Our target was a bacterial response regulatory domain-containing protein.

Target sequence: METSPKSILIIDDEEAIVLLLTTIFGLYGYTSHSCTQPLHAFRMAEELKPDLIILDIAMPEKDGYEICVELKASPSTRNIPIIMLTALALNQDRRKGLEAGADGFVFKPFDPQVVMAEIGRLLS

Starting minibinder sequence: QEEEELSIDEKVEALFELLAIYSLLPAEAKKVLKKIIERDDEDGREVLEEILSYLVNVPPSERRFLAELLSEVLERFEEAIDEEEEER

This is the structural model for those sequences.
């Protein structure tokens, strides 16, 4: 039985961050898709049905908490694991992410071992 | 002739370090870095490898210094890129 590579949707309005993460995930054998426009994030997740979503919190027009709530409210996307990227900030960000339904958190600046372990945990 | 190349593990570590210092870069440097990453050719790959070589085995305490150094390095690459485009 041949297994397909796992796919990750990266939602972050900063194109350089998305390109860097795509490069890193590709070295680990993942397929990445990108969404740099937060208003399109729900539709892209619904169409792509990725195995995991990486979701930045601080974006213009629509923040990551709003997107997380939408994804978890829909039957078509609610089961997709979501890792939120948060600045090294107050516990308030973590609490808001948990209330929005996030499955994991990674603080900026990223620790490689933490990032890849969280992805592996949620994709197992 | 053999060229010194980063291992896969070194590339991954350097890429995560680049992510860690990205927010410390001035806007001009971020723009240049994006151009380099988006270049899907041998020249872009070579420039990216050089940038990553500055970031291997760097303690987190030196990130602000590295961001300053990388900003200066990126200015030099921007000048070289602009000159190449004008010649074409």
């Amino acid at each position: 039985m041949e297994t397909s590579p796992k796919s990750i949707l990266i939602i972050d309005d900063e194109e350089a961050i998305v390109l860097l993460l795509t490069t890193i995930f590709g070295l680990y054998g993942y397929t990445s898709h990108s969404c740099t426009q937060p208003l399109h994030a729900f539709r892209m997740a619904e169409e792509l049905k990725p195995d995991l979503i990486i979701l930045d919190i601080a974006m213009p027009e629509k923040d990551g908490y709003e997107i997380c709530v939408e994804l978890k409210a829909s039957p078509s996307t609610r089961n997709i694991p979501i890792i939120m990227l948060t600045a090294l900030a107050l516990n308030q960000d973590r609490r808001k992410g948990l209330e929005a339904g996030a499955d994991g958190f990674v603080f900026k600046p990223f620790d490689p071992q933490v990032v890849m372990a969280e992805i592996g945990r949620l994709l197992s | 002739q053999e060229e010194e190349e980063l291992s896969i593990d070194e590339k991954v570590e350097a890429l995560f370090e680049l992510l860690a210092i990205y927010s410390l870069l001035p806007a001009e440097a971020k723009k240049v870095l994006k151009k380099i990453i988006e270049r899907d050719d041998e020249d872009g790959r070579e420039v990216l490898e050089e940038i990553l070589s500055y970031l291997v085995n760097v303690p987190p305490s030196e990130r602000r210094f590295l961001a300053e150094l990388l900003s200066e390095v990126l200015e030099r690459f921007e000048e070289a890129i602009d000159e190449e485009e004008e010649e074409r």

All the structures and outcomes here were computed rather than measured, so real binding may differ.

We began with p.Leu19Glu, in the binder's first helix, where the leucine nestled among target Ile17, Leu20, Leu21 and Phe110. This candidate was predicted to bind far less avidly than the starting design. No reliable binding pose emerged, probably because burying a charge among those greasy side chains cost too much.

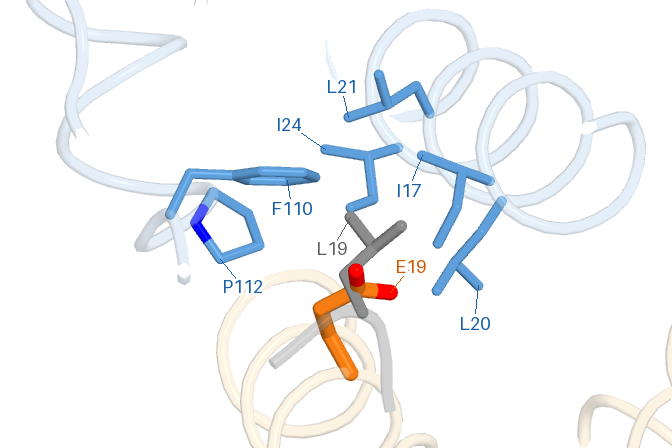
Binder p.Leu19Glu, with the old side chain gray, the new one orange, and target residues including Ile17, Leu20, Leu21 and Phe110 blue. The close-ups each come from a single predicted structure, whose polar contacts are dashed; the text goes by what most predictions agree on, which may be fewer bonds.

Next came p.Leu18Ile/p.Lys34Arg. Binder Leu18 rested on target Leu20, while Lys34, in the binder's second helix, formed a salt bridge with target Glu15. Once both mutations were introduced, the predicted interaction weakened. The binder's placement became uncertain. Both swaps kept the chemistry, so shape may have mattered, but we could not tell at which position.

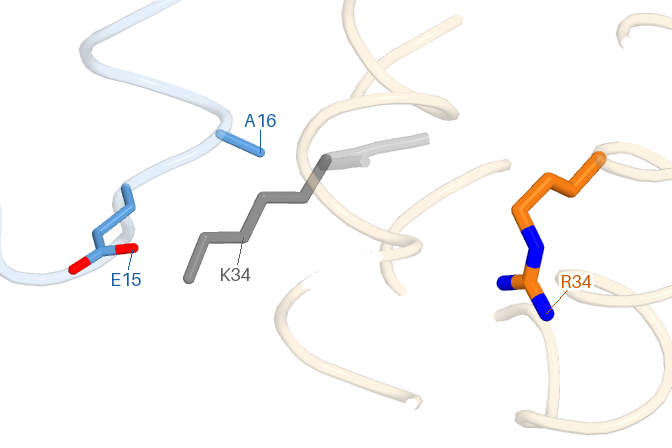
Binder p.Lys34Arg, overlaid on the earlier pose beside target Glu15 and Ala16.

With p.Ala20Asn, we came to a first-helix alanine that only grazed target Pro109. The computed verdict on binding: improved. The asparagine settled against that proline and hydrogen-bonded to the backbone of target Phe110, apparently reaching a polar partner that a methyl group could not use. This became the best design so far.

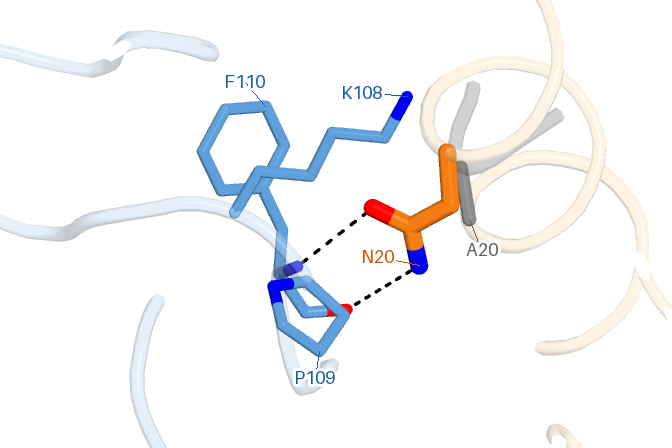
Binder p.Ala20Asn beside target Lys108, Pro109 and Phe110.

The candidate p.Asn20Ala/p.Ala67Ile removed that asparagine and also changed a fourth-helix alanine with no lasting target contact. It was expected to bind far less avidly than the best design so far, and it found no convincing pose. Losing the hydrogen bond plausibly hurt, and the larger isoleucine may have disturbed the binder's own packing.

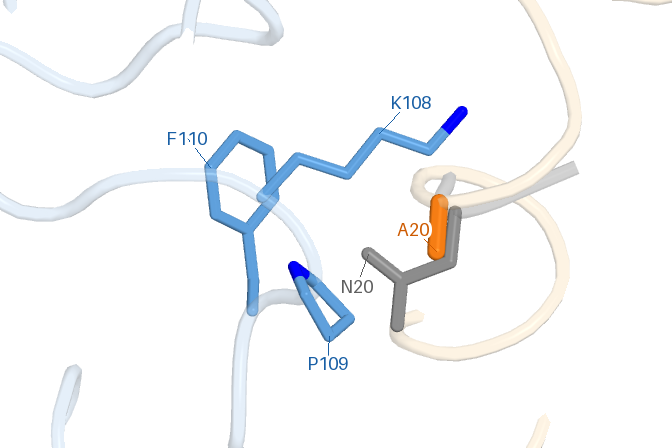
Binder p.Asn20Ala, overlaid on the earlier pose near target Lys108, Pro109 and Phe110.

What about p.Leu18Asn, at the binder leucine lying against target Leu20? Once it was introduced, the modelled interaction weakened sharply, leaving no dependable pose. Asparagine is close to leucine in size, but its amide was probably a poor partner for a hydrocarbon surface.

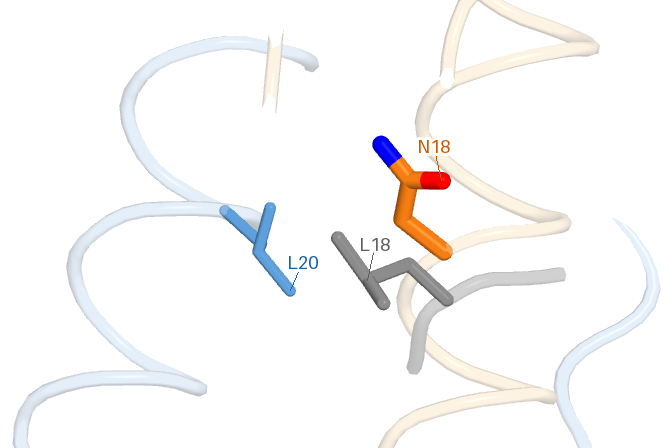
Binder p.Leu18Asn next to target Leu20.

The mutation p.Glu84Arg reversed a charge in the binder's fourth helix, where the glutamate had no regular partner on the target. The predicted verdict on binding: steady. The arginine found no partner either, presumably lying too far from the interface to matter, and it was not kept.

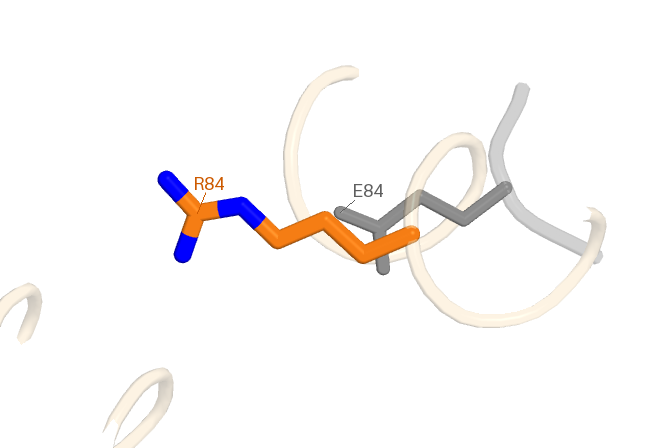
Binder p.Glu84Arg, with the old binder overlaid on the new pose and no target residue near enough to draw.

Then came p.Tyr22Lys/p.Arg63Phe. Tyr22, in the binder's first helix, hydrogen-bonded to target Glu14 and lay against target Ala16 and Ile17; Arg63, in a binder loop, just brushed target Pro109. This candidate was predicted to bind much less avidly than the best design so far, and could not be placed reliably. Lysine might have paired with the glutamate, but probably could not replace the ring's packing. The loop mutation may have contributed too.

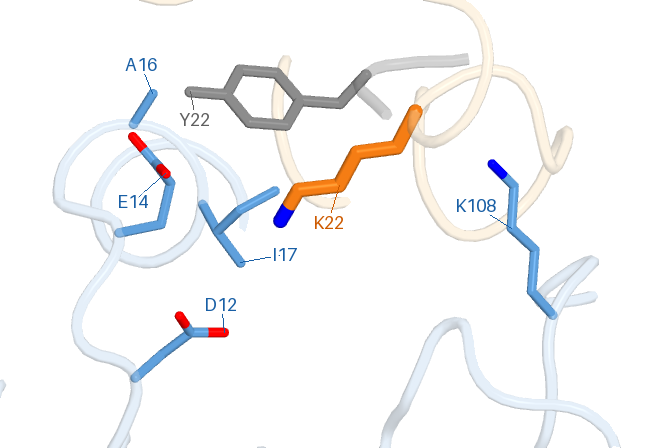
Binder p.Tyr22Lys, overlaid on the earlier pose near target Glu14, Ala16 and Ile17.

In p.Asn20Gln, the binder side chain that bonded to the backbone of target Phe110 grew by one carbon. With that change, the computed interaction weakened greatly. Glutamine still touched target Pro109, but the hydrogen bond was gone. Binder Tyr22 also lost its bond to target Glu14, and binder Lys34 its packing on target Glu15. The same amide on a longer arm seemed to nudge the interface out of register.

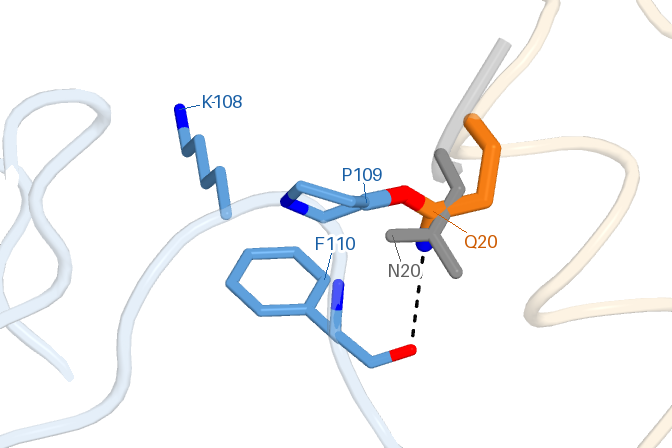
Binder p.Asn20Gln beside target Lys108, Pro109 and Phe110.

The pair p.Phe16Leu/p.Ile37Leu spanned two binder helices. Phe16, in the first, touched target Ile24, Phe110, Pro112 and Val115; Ile37, in the second, touched target Leu19 and Leu20. The modelled verdict on binding: worsened. Binder Leu37 kept both partners, whereas Leu16 no longer reached target Val115. That suggested the missing ring was responsible, although this candidate alone could not establish it.

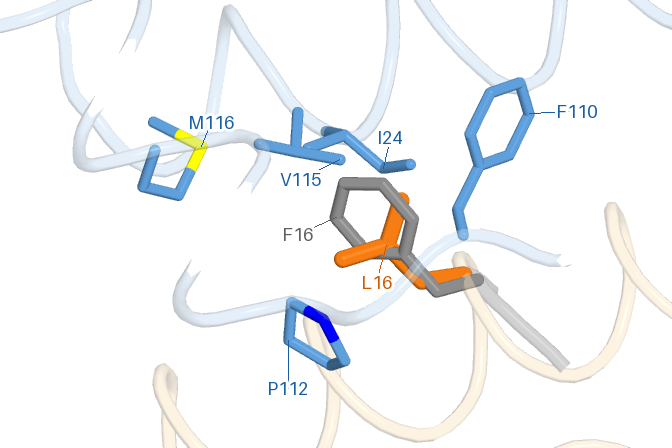
Binder p.Phe16Leu among target Ile24, Phe110, Pro112 and Val115.

Next, p.Ile37Tyr changed only the binder isoleucine over target Leu19 and Leu20. This candidate was expected to bind less avidly than the best design so far. Yet tyrosine kept both contacts and added a hydrogen bond to target Thr23, so the contacts did not explain the loss. Perhaps the large ring fitted awkwardly.

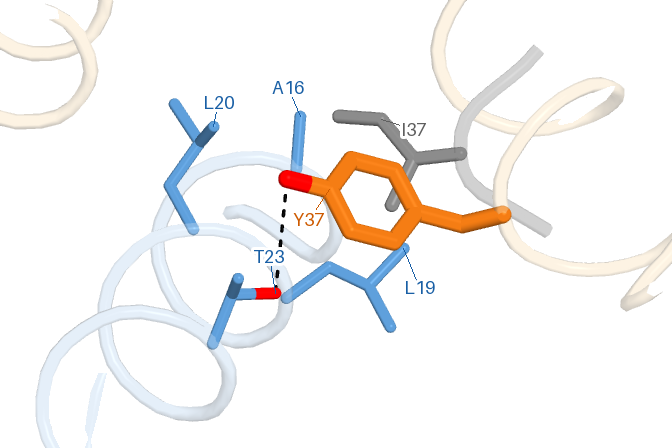
Binder p.Ile37Tyr facing target Ala16, Leu19, Leu20 and Thr23.

Back in the binder's first helix, p.Ile8Phe/p.Ser23Glu changed an isoleucine without a consistent target contact and a serine that skimmed target Lys108. Once both were introduced, the predicted interaction strengthened. Phe8 reached target Leu27 and Tyr28, while Glu23 made only the same glancing contact as the serine. The ring's added packing looked the likelier cause, though neither mutation was isolated here. Both joined Asn20 in the best design so far.

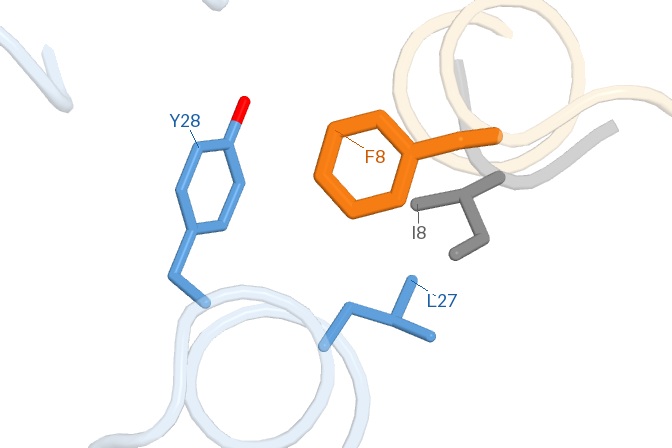
Binder p.Ile8Phe beside target Leu27 and Tyr28.

With p.Phe16Ala, a methyl group replaced the binder ring lying among target Ile24, Phe110, Pro112 and Val115. The computed verdict on binding: worsened. Of those partners, alanine touched only Pro112, probably leaving a hydrophobic hollow unfilled.

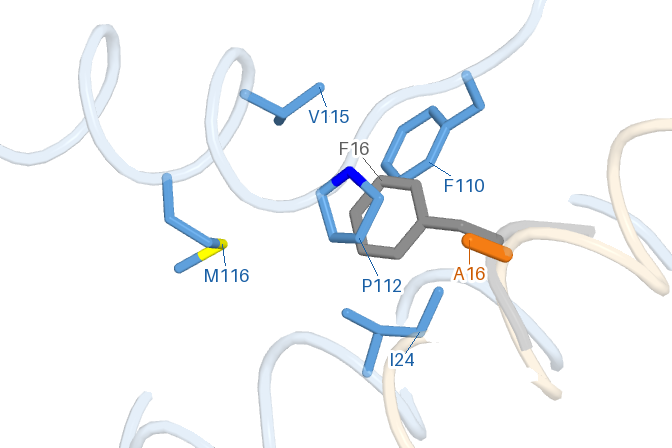
Binder p.Phe16Ala among target Ile24, Phe110, Pro112 and Val115.

Then p.Ile37Leu appeared on its own, again at the binder isoleucine covering target Leu19 and Leu20. This candidate was predicted to bind more avidly than the best design so far, and it was carried forward. Leucine held both contacts and added target Ala16, apparently because branching farther from the backbone suited this surface. In hindsight, that pointed to p.Phe16Leu as the problem in the earlier pair, where it had probably masked a useful mutation.

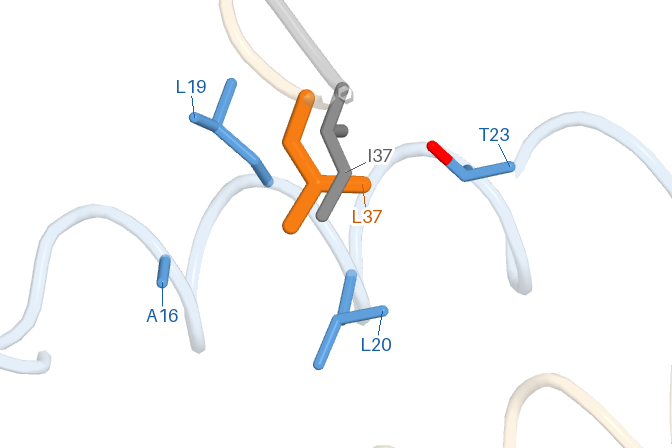
Binder p.Ile37Leu facing target Ala16, Leu19, Leu20 and Thr23.

The candidate p.Leu18His returned us to the first-helix leucine touching target Leu20. Once histidine was in place, the modelled interaction weakened drastically, and no trustworthy pose remained. As with asparagine, a polar group seemed ill suited to covering the target's leucine.

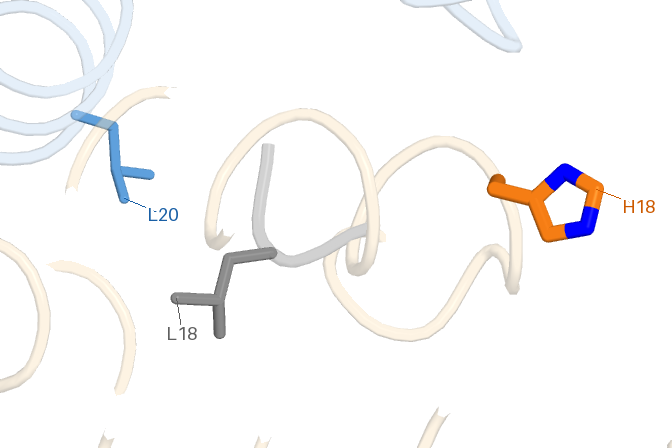
Binder p.Leu18His, overlaid on the earlier pose next to target Leu20.

In p.Val12Asp/p.Leu37Ile, the binder's first-helix valine had been sitting against target Tyr28 and Pro112, and its leucine against target Ala16, Leu19 and Leu20. The predicted verdict on binding: much worsened. Aspartate hydrogen-bonded to target Tyr28 but lost Pro112, isoleucine lost target Ala16, and binder Asn20 stopped packing against target Phe110. Undoing the leucine's gain probably explained part of the drop, and a charge in nonpolar surroundings may have explained the rest.

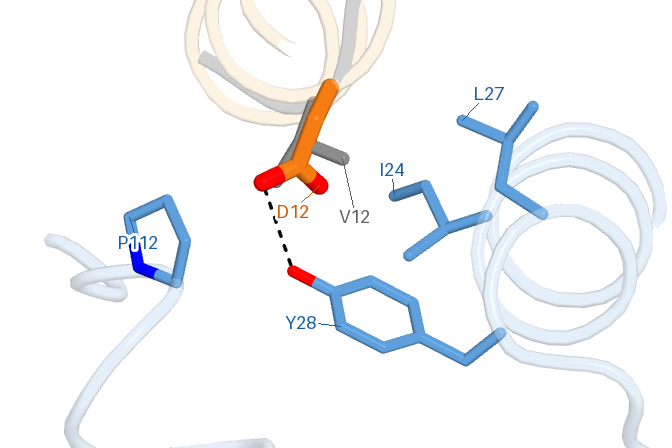
Binder p.Val12Asp near target Ile24, Leu27, Tyr28 and Pro112.

Two binder rings changed in p.Phe8Tyr/p.Phe16Leu: Phe8, on target Leu27 and Tyr28, and Phe16, on target Ile24, Phe110, Pro112 and Val115. This candidate was expected to bind far less avidly than the best design so far. Tyr8 lost target Tyr28, and Leu16 lost target Phe110 and Val115. Binder Val12 also left target Pro112, although binder Arg63 gained target Pro109. Packing along the first helix seemed to loosen, with each mutation's share unclear.

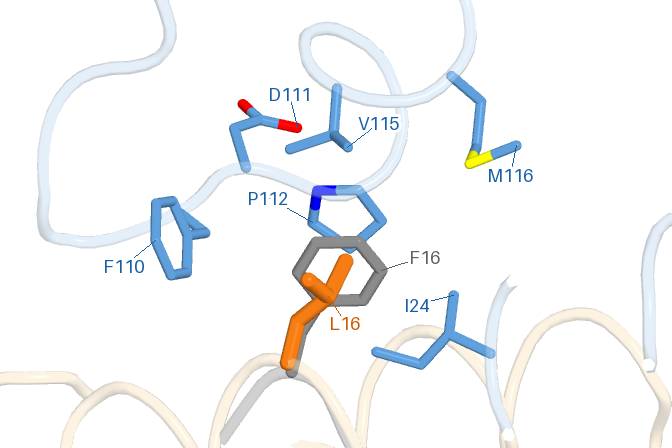
Binder p.Phe16Leu near target Ile24, Phe110, Pro112 and Val115.

What about p.Phe8Val, changing only the binder ring on target Leu27 and Tyr28? Once it was introduced, the computed interaction weakened. The new valine made no stable target contact, though binder Val12 picked up target Leu27. Because binder Glu23 was still present, this supported the idea that phenylalanine's reach had driven the earlier gain.

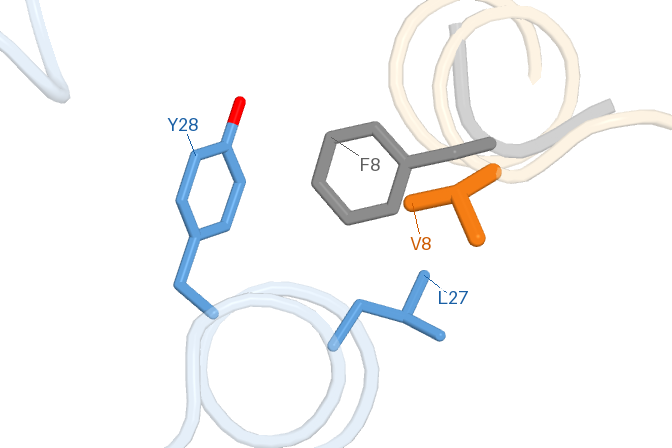
Binder p.Phe8Val beside target Leu27 and Tyr28.

The mutation p.Val12Tyr enlarged the binder residue between target Tyr28 and Pro112. The modelled verdict on binding: greatly worsened. Tyrosine kept both partners, reached target Met116 and hydrogen-bonded to the backbone of target Pro112, so the contacts alone gave no explanation. The ring may have crowded a space better sized for valine.

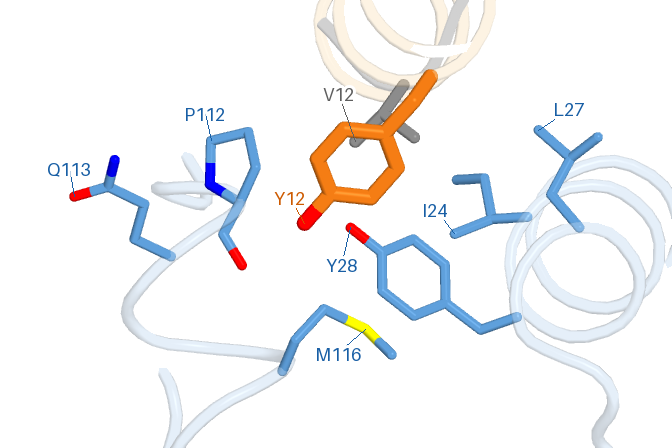
Binder p.Val12Tyr among target residues including Tyr28, Pro112 and Met116.

The best design overall therefore carried p.Ile8Phe/p.Ala20Asn/p.Ser23Glu/p.Ile37Leu. It was predicted to bind far better than the starting design, with a confidently modelled interface.

Final sequence: QEEEELSFDEKVEALFELLNIYELLPAEAKKVLKKILERDDEDGREVLEEILSYLVNVPPSERRFLAELLSEVLERFEEAIDEEEEER

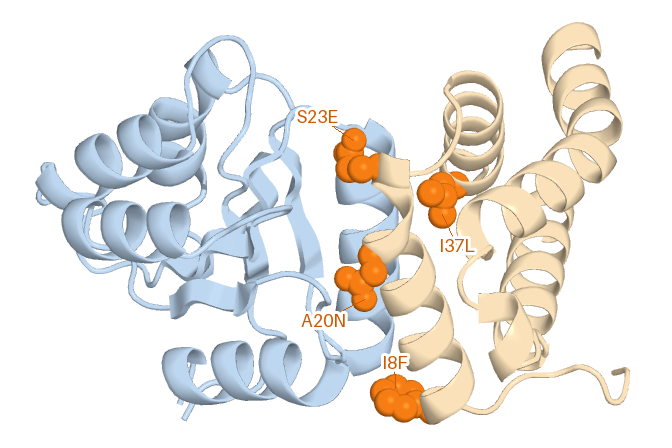
The whole final complex, with the target pale blue, the binder pale orange and the side chains that differ from the start as orange spheres.

So what did this target want from a binder? The predictions favored a fitted hydrophobic face on the first helix: phenylalanines at 8 and 16, a small valine at 12, and leucines at 18 and 19. Together with binder Leu15, which was never varied, these covered the target helix from Ile17 to Tyr28 and the neighboring patch around Phe110 and Pro112. On the binder's second helix, leucine was preferred at 37 over isoleucine or tyrosine.

Around that face, the predictions favored precisely placed polar groups, most clearly binder Asn20 against the backbone of target Phe110. Binder Tyr22 and Lys34 engaged target Glu14 and Glu15, though neither was tested alone. The changes to avoid were charged or polar residues in the hydrophobic face, smaller side chains at binder positions 8 and 16, bulky rings at 12 and 37, and a longer amide at 20. An extra hydrogen bond did not guarantee better predicted binding; the side chain carrying it apparently had to fit as well.